Biochemist: One loop arginine stands out in this site, meeting the binder through its charge, its backbone and its long side chain. It belongs to our target, the 5-oxoprolinase subunit PxpA: MKIDINVDMGESFGRYILGDDEALMPYVTSANIATCFHAGDPLVLERTVKWAKKYGVAIGAHIGLPDRQGFGRRQMDISAEELRSDMLYQLGAMDAFLKLHDLKMQHVKPHGILYRMVGEQEKYIDTFLDTIEEYNKDLYIMLHTGCEALKRAEKRGLKTAPEVLIDLGYDENGNWMLERVKKARSPQQVADRAVKVAKERKIDTIDGKLIDVDGCTVCIHGDSPNALEVATAVKKSLESSGVTVTDLNGYFGQT

The starting minibinder has 63 residues: DEEEAFQEVLRLARKQGVEADPEDEELLRSLVDYFLNSEDTEGVSPRQMLFIFLMHRRALGRR

The two are predicted to dock like this:
């Protein structure tokens, strides 16, 4: 059994540090690196790419809305044409840095409100998928398992990476729950959820029931005060349970 | 709650070398209220709220 561990990174700006990206690298297999729209700047982006290369972590573009003042967490009504252009700009910017460091982009994972927009909203789904298909159809599309965009991506023959958000609450319908005030979770509790996802394809709901879930990757949110403890526990528990922790190419058997 | 989030962000700002004056505190309280309560936002962590606060300060010409 295999699983990828993904984390959002590259979200610092100038002298302002947001999380400890390098410290997390040994414990994850995919980095979603911000592409300078919702957070980050070009120097932070390149520094994060270099860290991911140093630790052998696969790289995806963490594309966002053009909303640095809201961290991409505010509703924005953009056109489908604006979405396409914003995506191409961010994907191209990431590829410029990857080319100079002899790396390839593994995946795309949208950030914040954009994640929900392109995952579920009719206005944006097909434009999102068309843009990826046109630009680089070899990219894995990383979105929440069971979302409409992933269903359509699979029908198109595009590569998908369904994820499970192991540090968030789930309802009985398999929807992850918005937590406006995030509480630290026990590192071992999160690690146990990761093992159950990887080995049993199940996750617990807020009312204590188990539901079926299918994901190739689990997300760790690096902005919590105990993120390093959580990441360490997750990787250790997966490996000690006989799960191979690997990036998406390793998960899907690509070389 | 809002007051806990506000105080944690101030603590984090001081670690980054930012000492909030009354205008900064008014700004931060409005941002905390907006992101914790408005239906057109997603929730943010204290570190993400710090980032938002710093970007608004920078837009106002403050360091």
């Amino acid at each position: 059994m295999k699983i990828d561990i993904n984390v959002d990174m590259g979200e610092s700006f100038g002298r302002y540090i947001l999380g400890d990206d390098e410290a997390l690298m040994p414990y994850v297999t995919s980095a979603n690196i911000a592409t300078c729209f919702h957070a980050g700047d070009p120097l932070v982006l390149e520094r994060t790419v270099k860290w991911a290369k140093k630790y052998g972590v696969a790289i995806g573009a963490h594309i966002g809305l053009p909303d640095r003042q809201g961290f991409g967490r505010r509703q924005m009504d953009i056109s489908a044409e604006e979405l396409r252009s914003d995506m191409l700009y961010q994907l191209g910017a990431m590829d410029a840095f990857l080319k100079l460091h002899d790396l390839k982009m593994q995946h795309v994972k949208p950030h914040g409100i954009l994640y929900r927009m392109v995952g579920e909203q009719e206005k944006y789904i097909d434009t999102f998928l068309d843009t990826i298909e046109e630009y680089n159809k070899d990219l894995y599309i990383m979105l929440h398992t069971g979302c409409e965009a992933l269903k359509r991506a699979e029908k198109r023959g595009l590569k998908t990476a369904p994820e499970v958000l192991i540090d968030l609450g789930y309802d009985e319908n398999g929807n992850w729950m918005l937590e406006r005030v995030k509480k630290a979770r026990s590192p071992q509790q999160v690690a146990d959820r990761a093992v159950k996802v990887a080995k049993e394809r199940k996750i617990d709901t807020i009312d204590g029931k188990l539901i079926d879930v299918d994901g190739c990757t689990v997300c760790i949110h690096g902005d919590s005060p105990n993120a390093l403890e959580v990441a360490t526990a997750v990787k250790k528990s997966l490996e000690s349970s006989g799960v191979t922790v690997t990036d998406l190419n390793g998960y899907f058997g690509q070389t | 709650d809002e007051e806990e989030a506000f105080q944690e962000v101030l603590r984090l700002a001081r670690k980054q070398g930012v000492e909030a004056d009354p205008e900064d505190e008014e700004l931060l309280r409005s941002l905390v209220d907006y992101f914790l309560n408005s239906e057109d936002t997603e929730g943010v962590s204290p570190r993400q709220m710090l980032f938002i606060f710093l970007m608004h300060r920078r837009a106002l010409g403050r360091r």

Structural biologist: The structures and outcomes we discuss all come from a model, so they are plausible predictions that no measurement has checked. Replacements are always in the binder, and the residues they touch are the target's.

Biochemist: Take Phe51Tyr + His56Asn, in helix 3. Phe51 lies against Phe13, Ala39, Arg68 and Phe71, while His56 hydrogen-bonds to the Gln69 backbone.

Structural biologist: The pair is predicted to be tolerated, with no clear gain, so we keep the starting design. Tyr51 adds contact with Leu18 and a hydrogen bond to the His38 backbone, and Asn56 retains the Gln69 bond. Both seem to preserve the original roles.

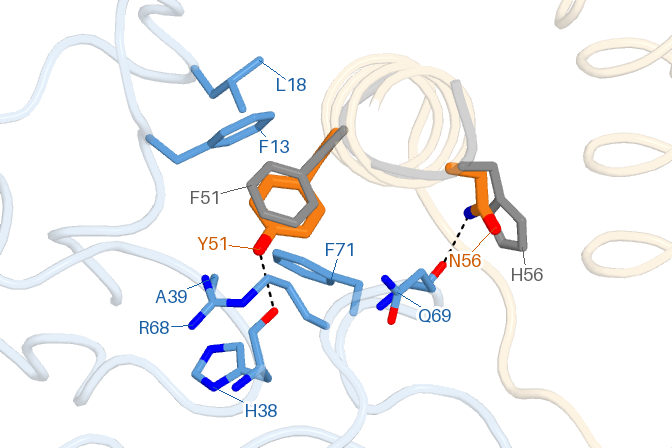
Phe51Tyr + His56Asn near target Phe13, His38 and Gln69, with old side chains gray, new ones orange and target residues blue. In every panel, a dashed line is a polar contact in that particular model; some don't hold up in repeat predictions, and the text doesn't count them.

Biochemist: What about Phe35Arg + Leu36Pro + Asp40Ile + Leu54Pro? In helix 2, Phe35 covers Gly70, Arg73 and Arg74, and Leu36 grazes Arg180. Asp40 pairs backbones with Gln75, and Leu54 touches Tyr16.

Structural biologist: It ranks far lower, with no reliable placement on the target. Prolines probably disrupt both helices, and the new arginine would face positive charges.

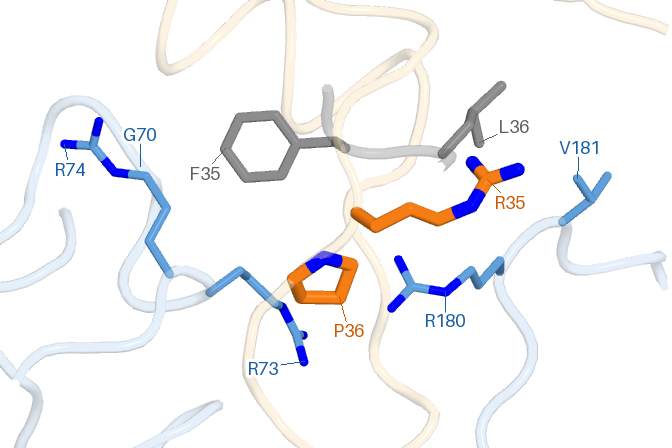
Phe35Arg + Leu36Pro overlaid on the earlier pose, beside target Arg73, Arg74 and Arg180.

Biochemist: And Glu39Asp + Gly43Pro, in the loop between helices 2 and 3? Glu39 just brushes Arg180, while Gly43 skims Arg73 and Leu178 through Arg180.

Structural biologist: This is predicted to be advantageous and becomes the best design so far. Pro43 rests on Leu178, Glu179 and Arg180, Asp39 has no lasting contact, and binder Glu42 gains a hydrogen bond to the Ile113 backbone. Proline may both fill space and stiffen the loop, though its effect isn't isolated.

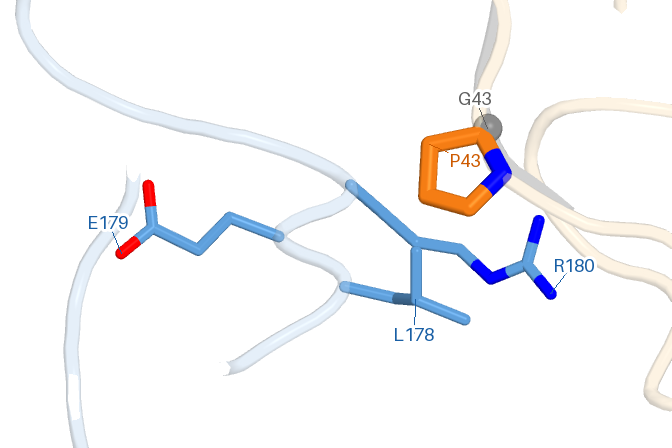
Gly43Pro beside target Leu178, Glu179 and Arg180.

Biochemist: Next is Glu42Leu + Leu50Phe + Met55His + His56Asn. Glu42 forms salt bridges with Arg73 and Arg116, and Leu50 lacks a steady partner. Met55 touches Phe13, Arg68 and Gln69, and His56 bonds to Gln69.

Structural biologist: The mutant ranks higher, and all four replacements carry forward. Leu42 gives up the salt bridges but keeps a backbone bond to Arg73, nestling against that residue, Gly112, Ile113, Arg116 and Leu178. Phe50 reaches Tyr16, while His55 and Asn56 keep their predecessors' partners. Added nonpolar packing may outweigh the lost charge pairs, but the credit belongs to the group.

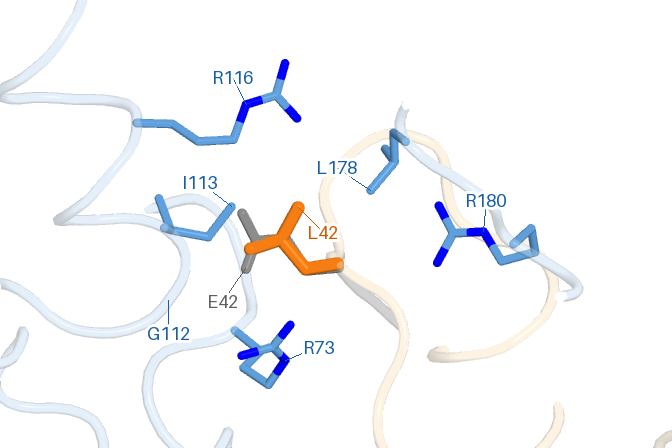
Glu42Leu among target Arg73, Ile113, Arg116 and Leu178.

Biochemist: How does Pro43Gly + Arg47Phe fare? Pro43 sits on Leu178 and Arg180. Arg47, in helix 3, touches Leu18 and Asp223 and bonds to the Leu18 backbone.

Structural biologist: It is predicted to be damaging. Gly43 loses the packing, while Phe47 keeps both neighbors without the hydrogen bond. A looser loop or a nonpolar ring beside an aspartate could be responsible.

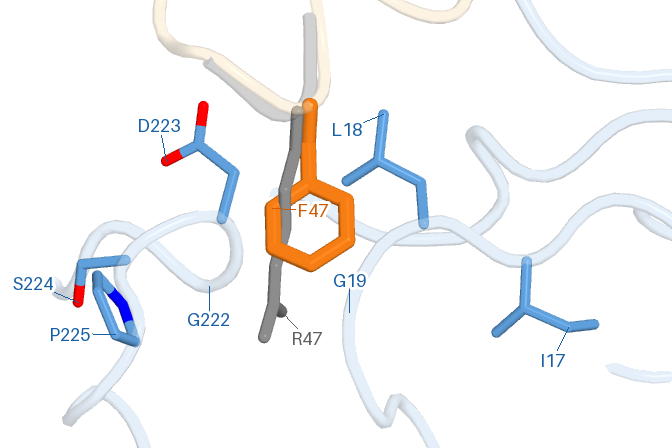
Arg47Phe near target Leu18 and Asp223.

Biochemist: Consider Tyr34Phe + Phe35Leu + Asp40Leu + Phe51Trp. Tyr34 and Phe35 lean on Arg74, and Asp40 pairs with Gln75. Phe51 now sits among Ser12, Phe13, Tyr16, Ile17, Leu18 and Phe71.

Structural biologist: That ranks much lower, and its position on the target is uncertain. Tryptophan may be too bulky for that pocket, and Leu35 offers the arginines no flat ring.

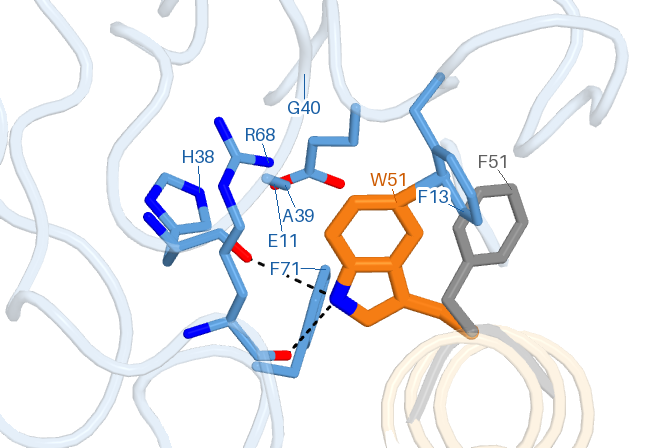
Phe51Trp near target Phe13, His38 and Phe71.

Biochemist: What of Leu42Met + Ser45Thr, both in the loop? Leu42 occupies the Ile113 and Leu178 patch, and Ser45 hydrogen-bonds to Asp223.

Structural biologist: It ranks about level and isn't adopted. Met42 also reaches Trp176, and Thr45 keeps the hydrogen bond while adding packing against Asp223. Preserving a hydrophobic chain and a hydroxyl appears sufficient.

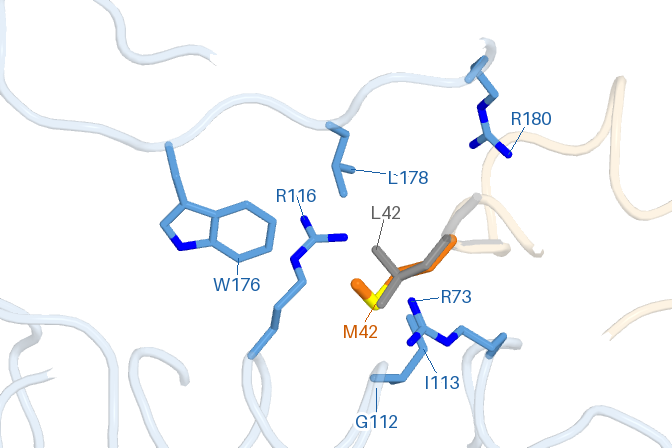
Leu42Met beside target Ile113, Trp176 and Leu178.

Biochemist: And Gln16Ile + Phe35Trp? Gln16, in helix 1, touches Tyr16 and hydrogen-bonds to Arg15 and Ile17. Phe35 covers Gly70, Arg73 and Arg74.

Structural biologist: This pair ranks lower. Ile16 touches Tyr16 and Leu18 but makes neither bond, and Trp35 loses Arg73. Either loss could explain the drop.

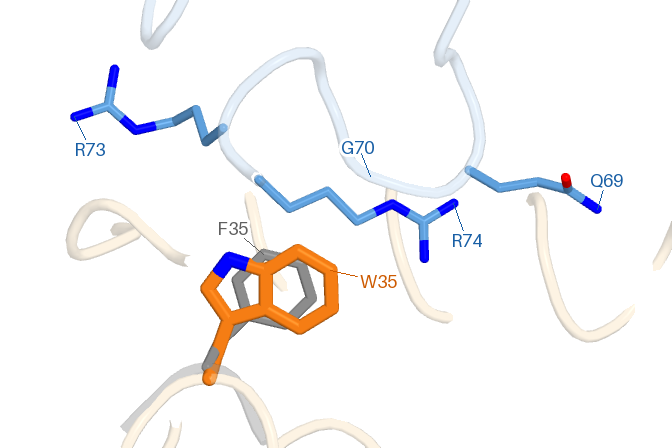
Phe35Trp with target Gly70, Arg73 and Arg74.

Biochemist: What happens with Leu42Lys + Phe51Ile? Leu42 touches Arg73 and Arg116, and Phe51 fills the pocket lined by Phe13, Tyr16 and Phe71.

Structural biologist: It is predicted to be severely damaging. Lys42 loses Arg116, and Ile51 reaches only Leu18 and Phe71. Charge repulsion and an underfilled aromatic pocket are both plausible causes.

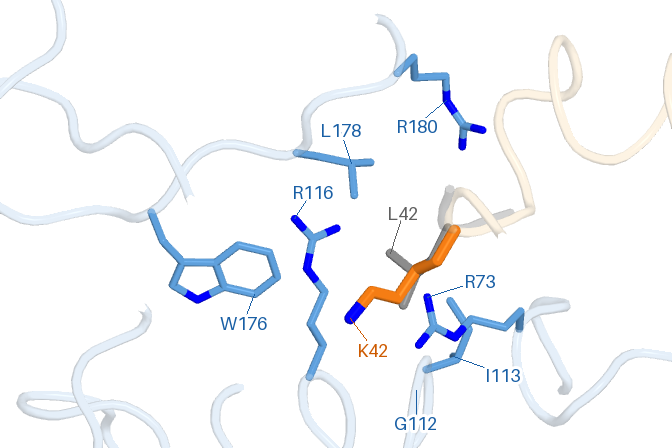
Leu42Lys near target Arg73, Ile113 and Arg116.

Biochemist: Take Asp40Glu + Gln48Tyr + Ile52Ser + His55Asn. Asp40 pairs with Gln75. Along helix 3, Gln48 touches Phe71 and bonds to Asp223, Ile52 covers Gln69 through Phe71, and His55 meets Phe13, Arg68 and Gln69.

Structural biologist: The mutant ranks far lower, with no dependable bound arrangement. I suspect crowding from Tyr48 and lost packing from the smaller Ser52 and Asn55.

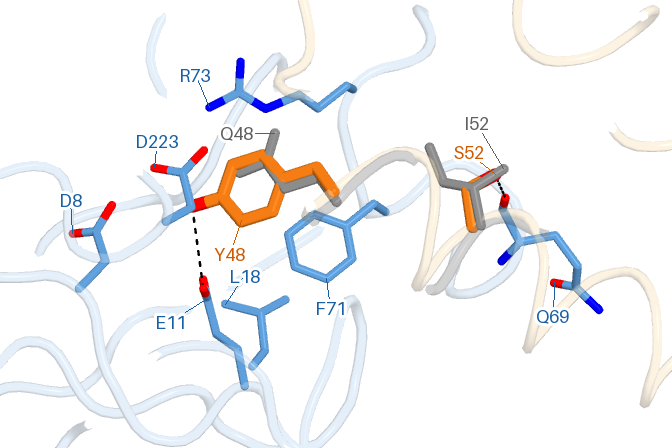
Gln48Tyr + Ile52Ser near target Gln69, Phe71 and Asp223.

Biochemist: How about Ser38Glu + Leu42Glu + Phe50Val + Ile52Ser? The Ser38 backbone bonds to Arg180, and Leu42 lies against Arg73 and Arg116. Phe50 touches Tyr16, and Ile52 covers Gln69 through Phe71.

Structural biologist: It is predicted to be very damaging, although Glu42 restores both salt bridges. Glu38 loses the Arg180 bond, Val50 leaves Tyr16, and Ser52 trades packing for a bond to the Gln69 backbone. The new polar contacts apparently cannot make up for those losses.

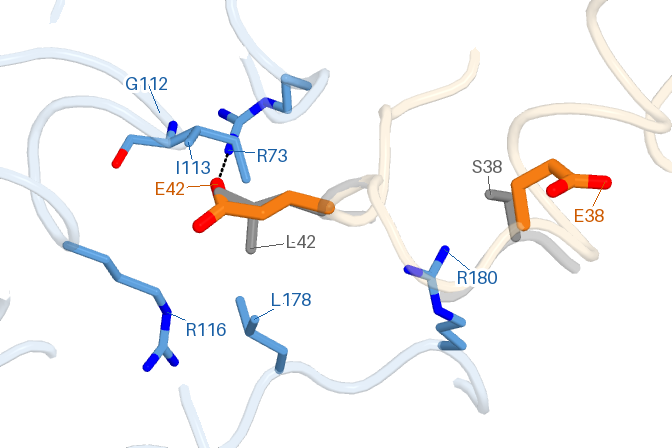
Leu42Glu + Ser38Glu with target Arg73, Arg116 and Arg180.

Biochemist: And within the loop, Asp40Phe + Leu42Glu + Val44Pro + Ser45Thr? Asp40 bonds to Gln75 and Ser45 to Asp223, while Leu42 and Val44 touch Arg73.

Structural biologist: That ranks lower. Phe40 and Thr45 keep those bonds, and the salt bridges return. However, Pro44 only grazes Arg73, and binder Pro43 loses its backbone bond to it, which suggests a less suitable loop shape.

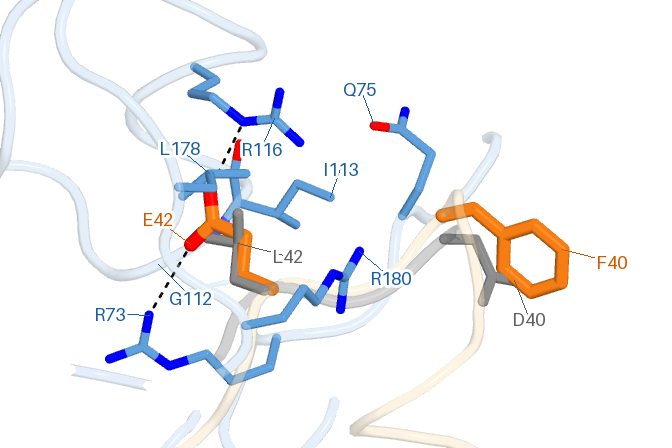
Leu42Glu + Asp40Phe beside target Arg73, Gln75 and Arg116.

Biochemist: Next is Tyr34Phe + Asp40Ile + Val44Ile + Arg47Leu. Tyr34 meets Arg74, Asp40 pairs with Gln75, Val44 touches Arg73, and Arg47 spans Leu18 and Asp223.

Structural biologist: It ranks much lower, and the model cannot place it with confidence. Branched Ile40 might distort the loop, or Leu47 might suit Asp223 poorly, but there are no trustworthy contacts to tell us.

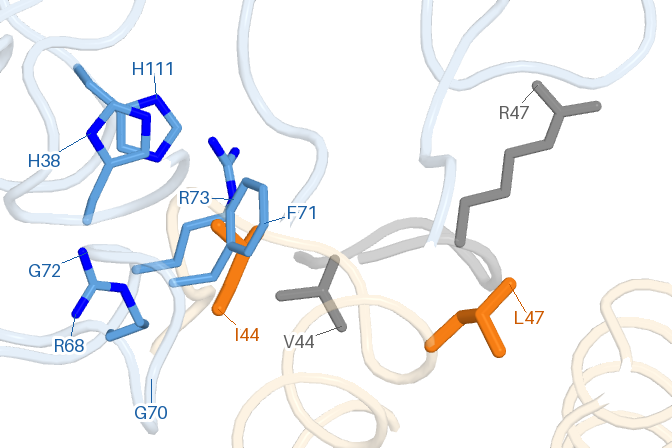
Arg47Leu + Val44Ile overlaid on the earlier pose, near target Phe71 and Arg73.

Biochemist: What about Phe35Leu + Val44Pro + Ser45Ala + His55Tyr? Phe35 and Val44 touch Arg73, Ser45 bonds to Asp223, and His55 lies against Phe13, Arg68 and Gln69.

Structural biologist: The set is predicted to be strongly damaging, and no convincing complex emerges. Losing the Phe35 ring or Ser45 hydroxyl may matter, as may a constrained loop or the bulk of Tyr55.

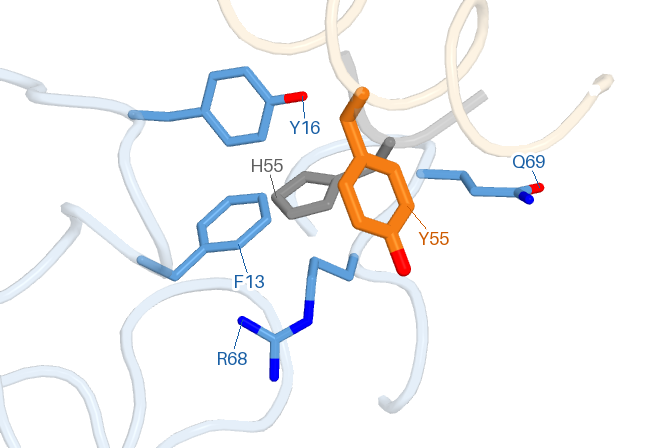
His55Tyr among target Phe13, Tyr16, Arg68 and Gln69.

Biochemist: Consider Asp40Ala + Leu42Ala + Val44Leu + Phe51Glu. Asp40 pairs with Gln75, Leu42 and Val44 contact Arg73, and Phe51 occupies the aromatic pocket.

Structural biologist: This ranks far lower, without a credible binding geometry. Glu51 would put charge into a largely nonpolar pocket, and Ala42 probably leaves its patch uncovered.

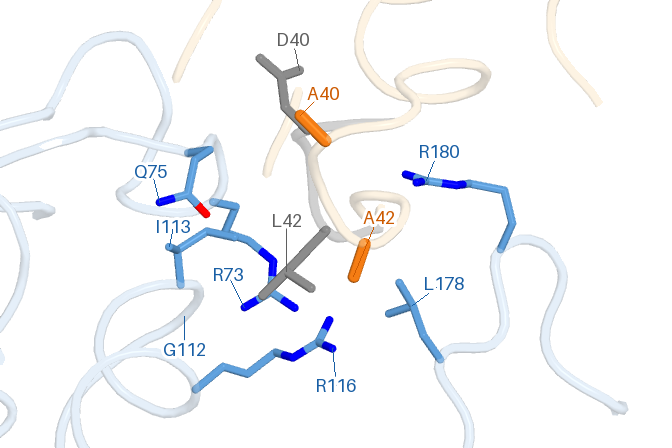
Leu42Ala + Asp40Ala overlaid on the earlier pose, beside target Arg73, Gln75 and Ile113.

Biochemist: And Val18Pro + Ser38Ala + Arg47Leu + Arg58His? Val18, in a loop, touches Tyr16, and Ser38 bonds to Arg180. Arg47 spans Leu18 and Asp223, and Arg58 rests on Phe13.

Structural biologist: It is predicted to be highly damaging. Ala38 keeps its backbone bond, but Pro18 scarcely reaches Tyr16, Leu47 makes no hydrogen bond, and His58 leaves Phe13. Binder Tyr34 and Ile52 also lose contacts, so several small losses may add up.

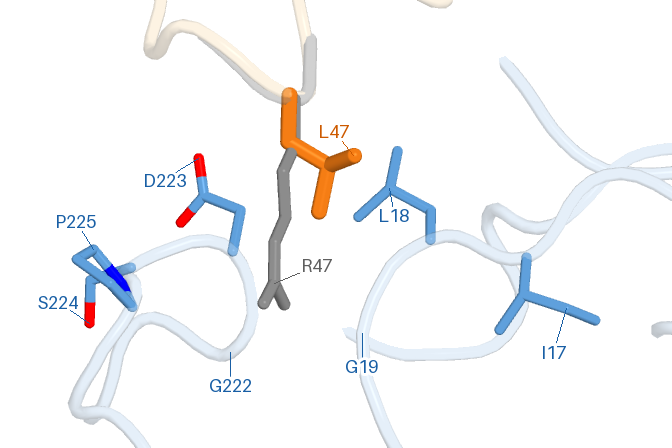
Arg47Leu near target Leu18 and Asp223.

Biochemist: How does Tyr34His + Val44Ala do? Tyr34 leans on Arg74, and Val44 on Arg73.

Structural biologist: It is predicted to be tolerated, leaving the best design so far unchanged. His34 has no steady partner and Ala44 hardly reaches Arg73, so those contacts seem dispensable.

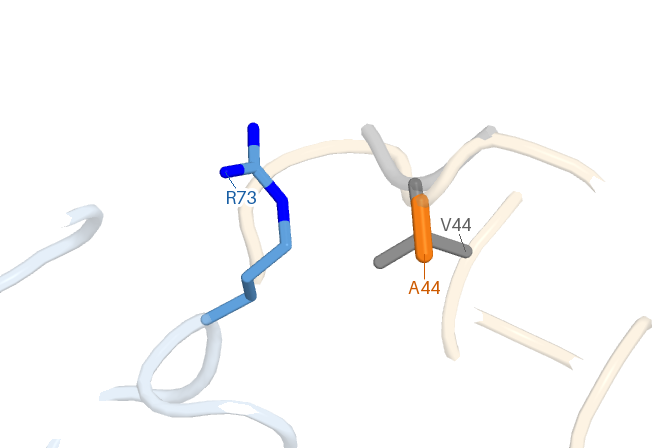
Val44Ala beside target Arg73.

Biochemist: What of Ala5Phe + Arg47Ser? Ala5, in helix 1, has no regular target contact. Arg47 touches Asp223 and bonds to the Leu18 backbone.

Structural biologist: The mutant ranks higher, and both replacements are kept. Ser47 leaves Leu18 and hydrogen-bonds to the Asp223 backbone, where a small polar side chain may fit more easily. Phe5 makes no steady target contact, but it could contribute through the binder's fold.

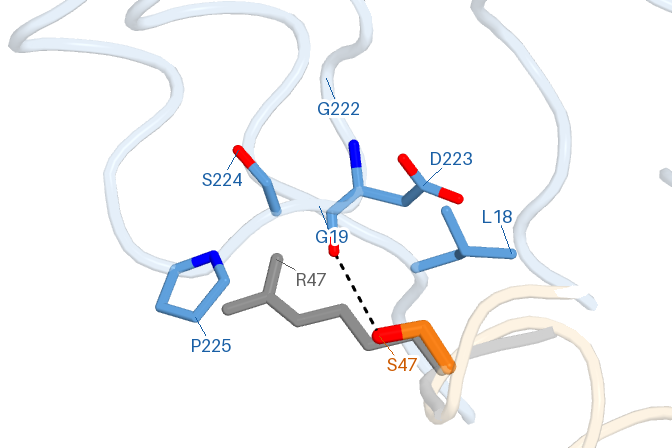
Arg47Ser near target Leu18, Gly222 and Asp223.

Biochemist: Which design is best overall?

Structural biologist: That one, which ranks far higher than the start and has a confidently predicted interface. It carries Ala5Phe + Glu39Asp + Glu42Leu + Gly43Pro + Arg47Ser + Leu50Phe + Met55His + His56Asn: DEEEFFQEVLRLARKQGVEADPEDEELLRSLVDYFLNSDDTLPVSPSQMFFIFLHNRRALGRR

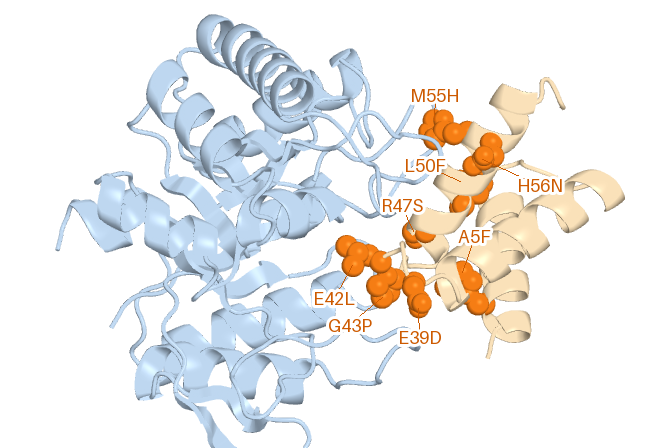
The final complex, with the target pale blue, the binder pale orange and side chains that differ from the start as orange spheres.

Biochemist: So what does this target want from a binder?

Structural biologist: The replacements come in groups, so individual preferences are inferences. On binder helix 3, the predictions favor phenylalanine or tyrosine at 51 for the Phe13 and Phe71 pocket, flanked by hydrophobic Phe50 and Ile52. Toward target Asp223 they favor hydrogen-bond donors: serine or threonine at 45, serine at 47 and glutamine at 48.

Around target Arg73, they favor phenylalanine at 35, leucine or methionine at 42 and proline at 43, with the loop's backbone bonds intact. Salt bridges there appear unnecessary. Binder Gln16 seems worth keeping for its hydrogen bonds, whereas positions 34 and 44 allow some latitude.

They disfavor combinations that put prolines within helices, positive charge at 35 or 42, nonpolar residues at 47, serine at 52, or a smaller, charged or oversized side chain at 51.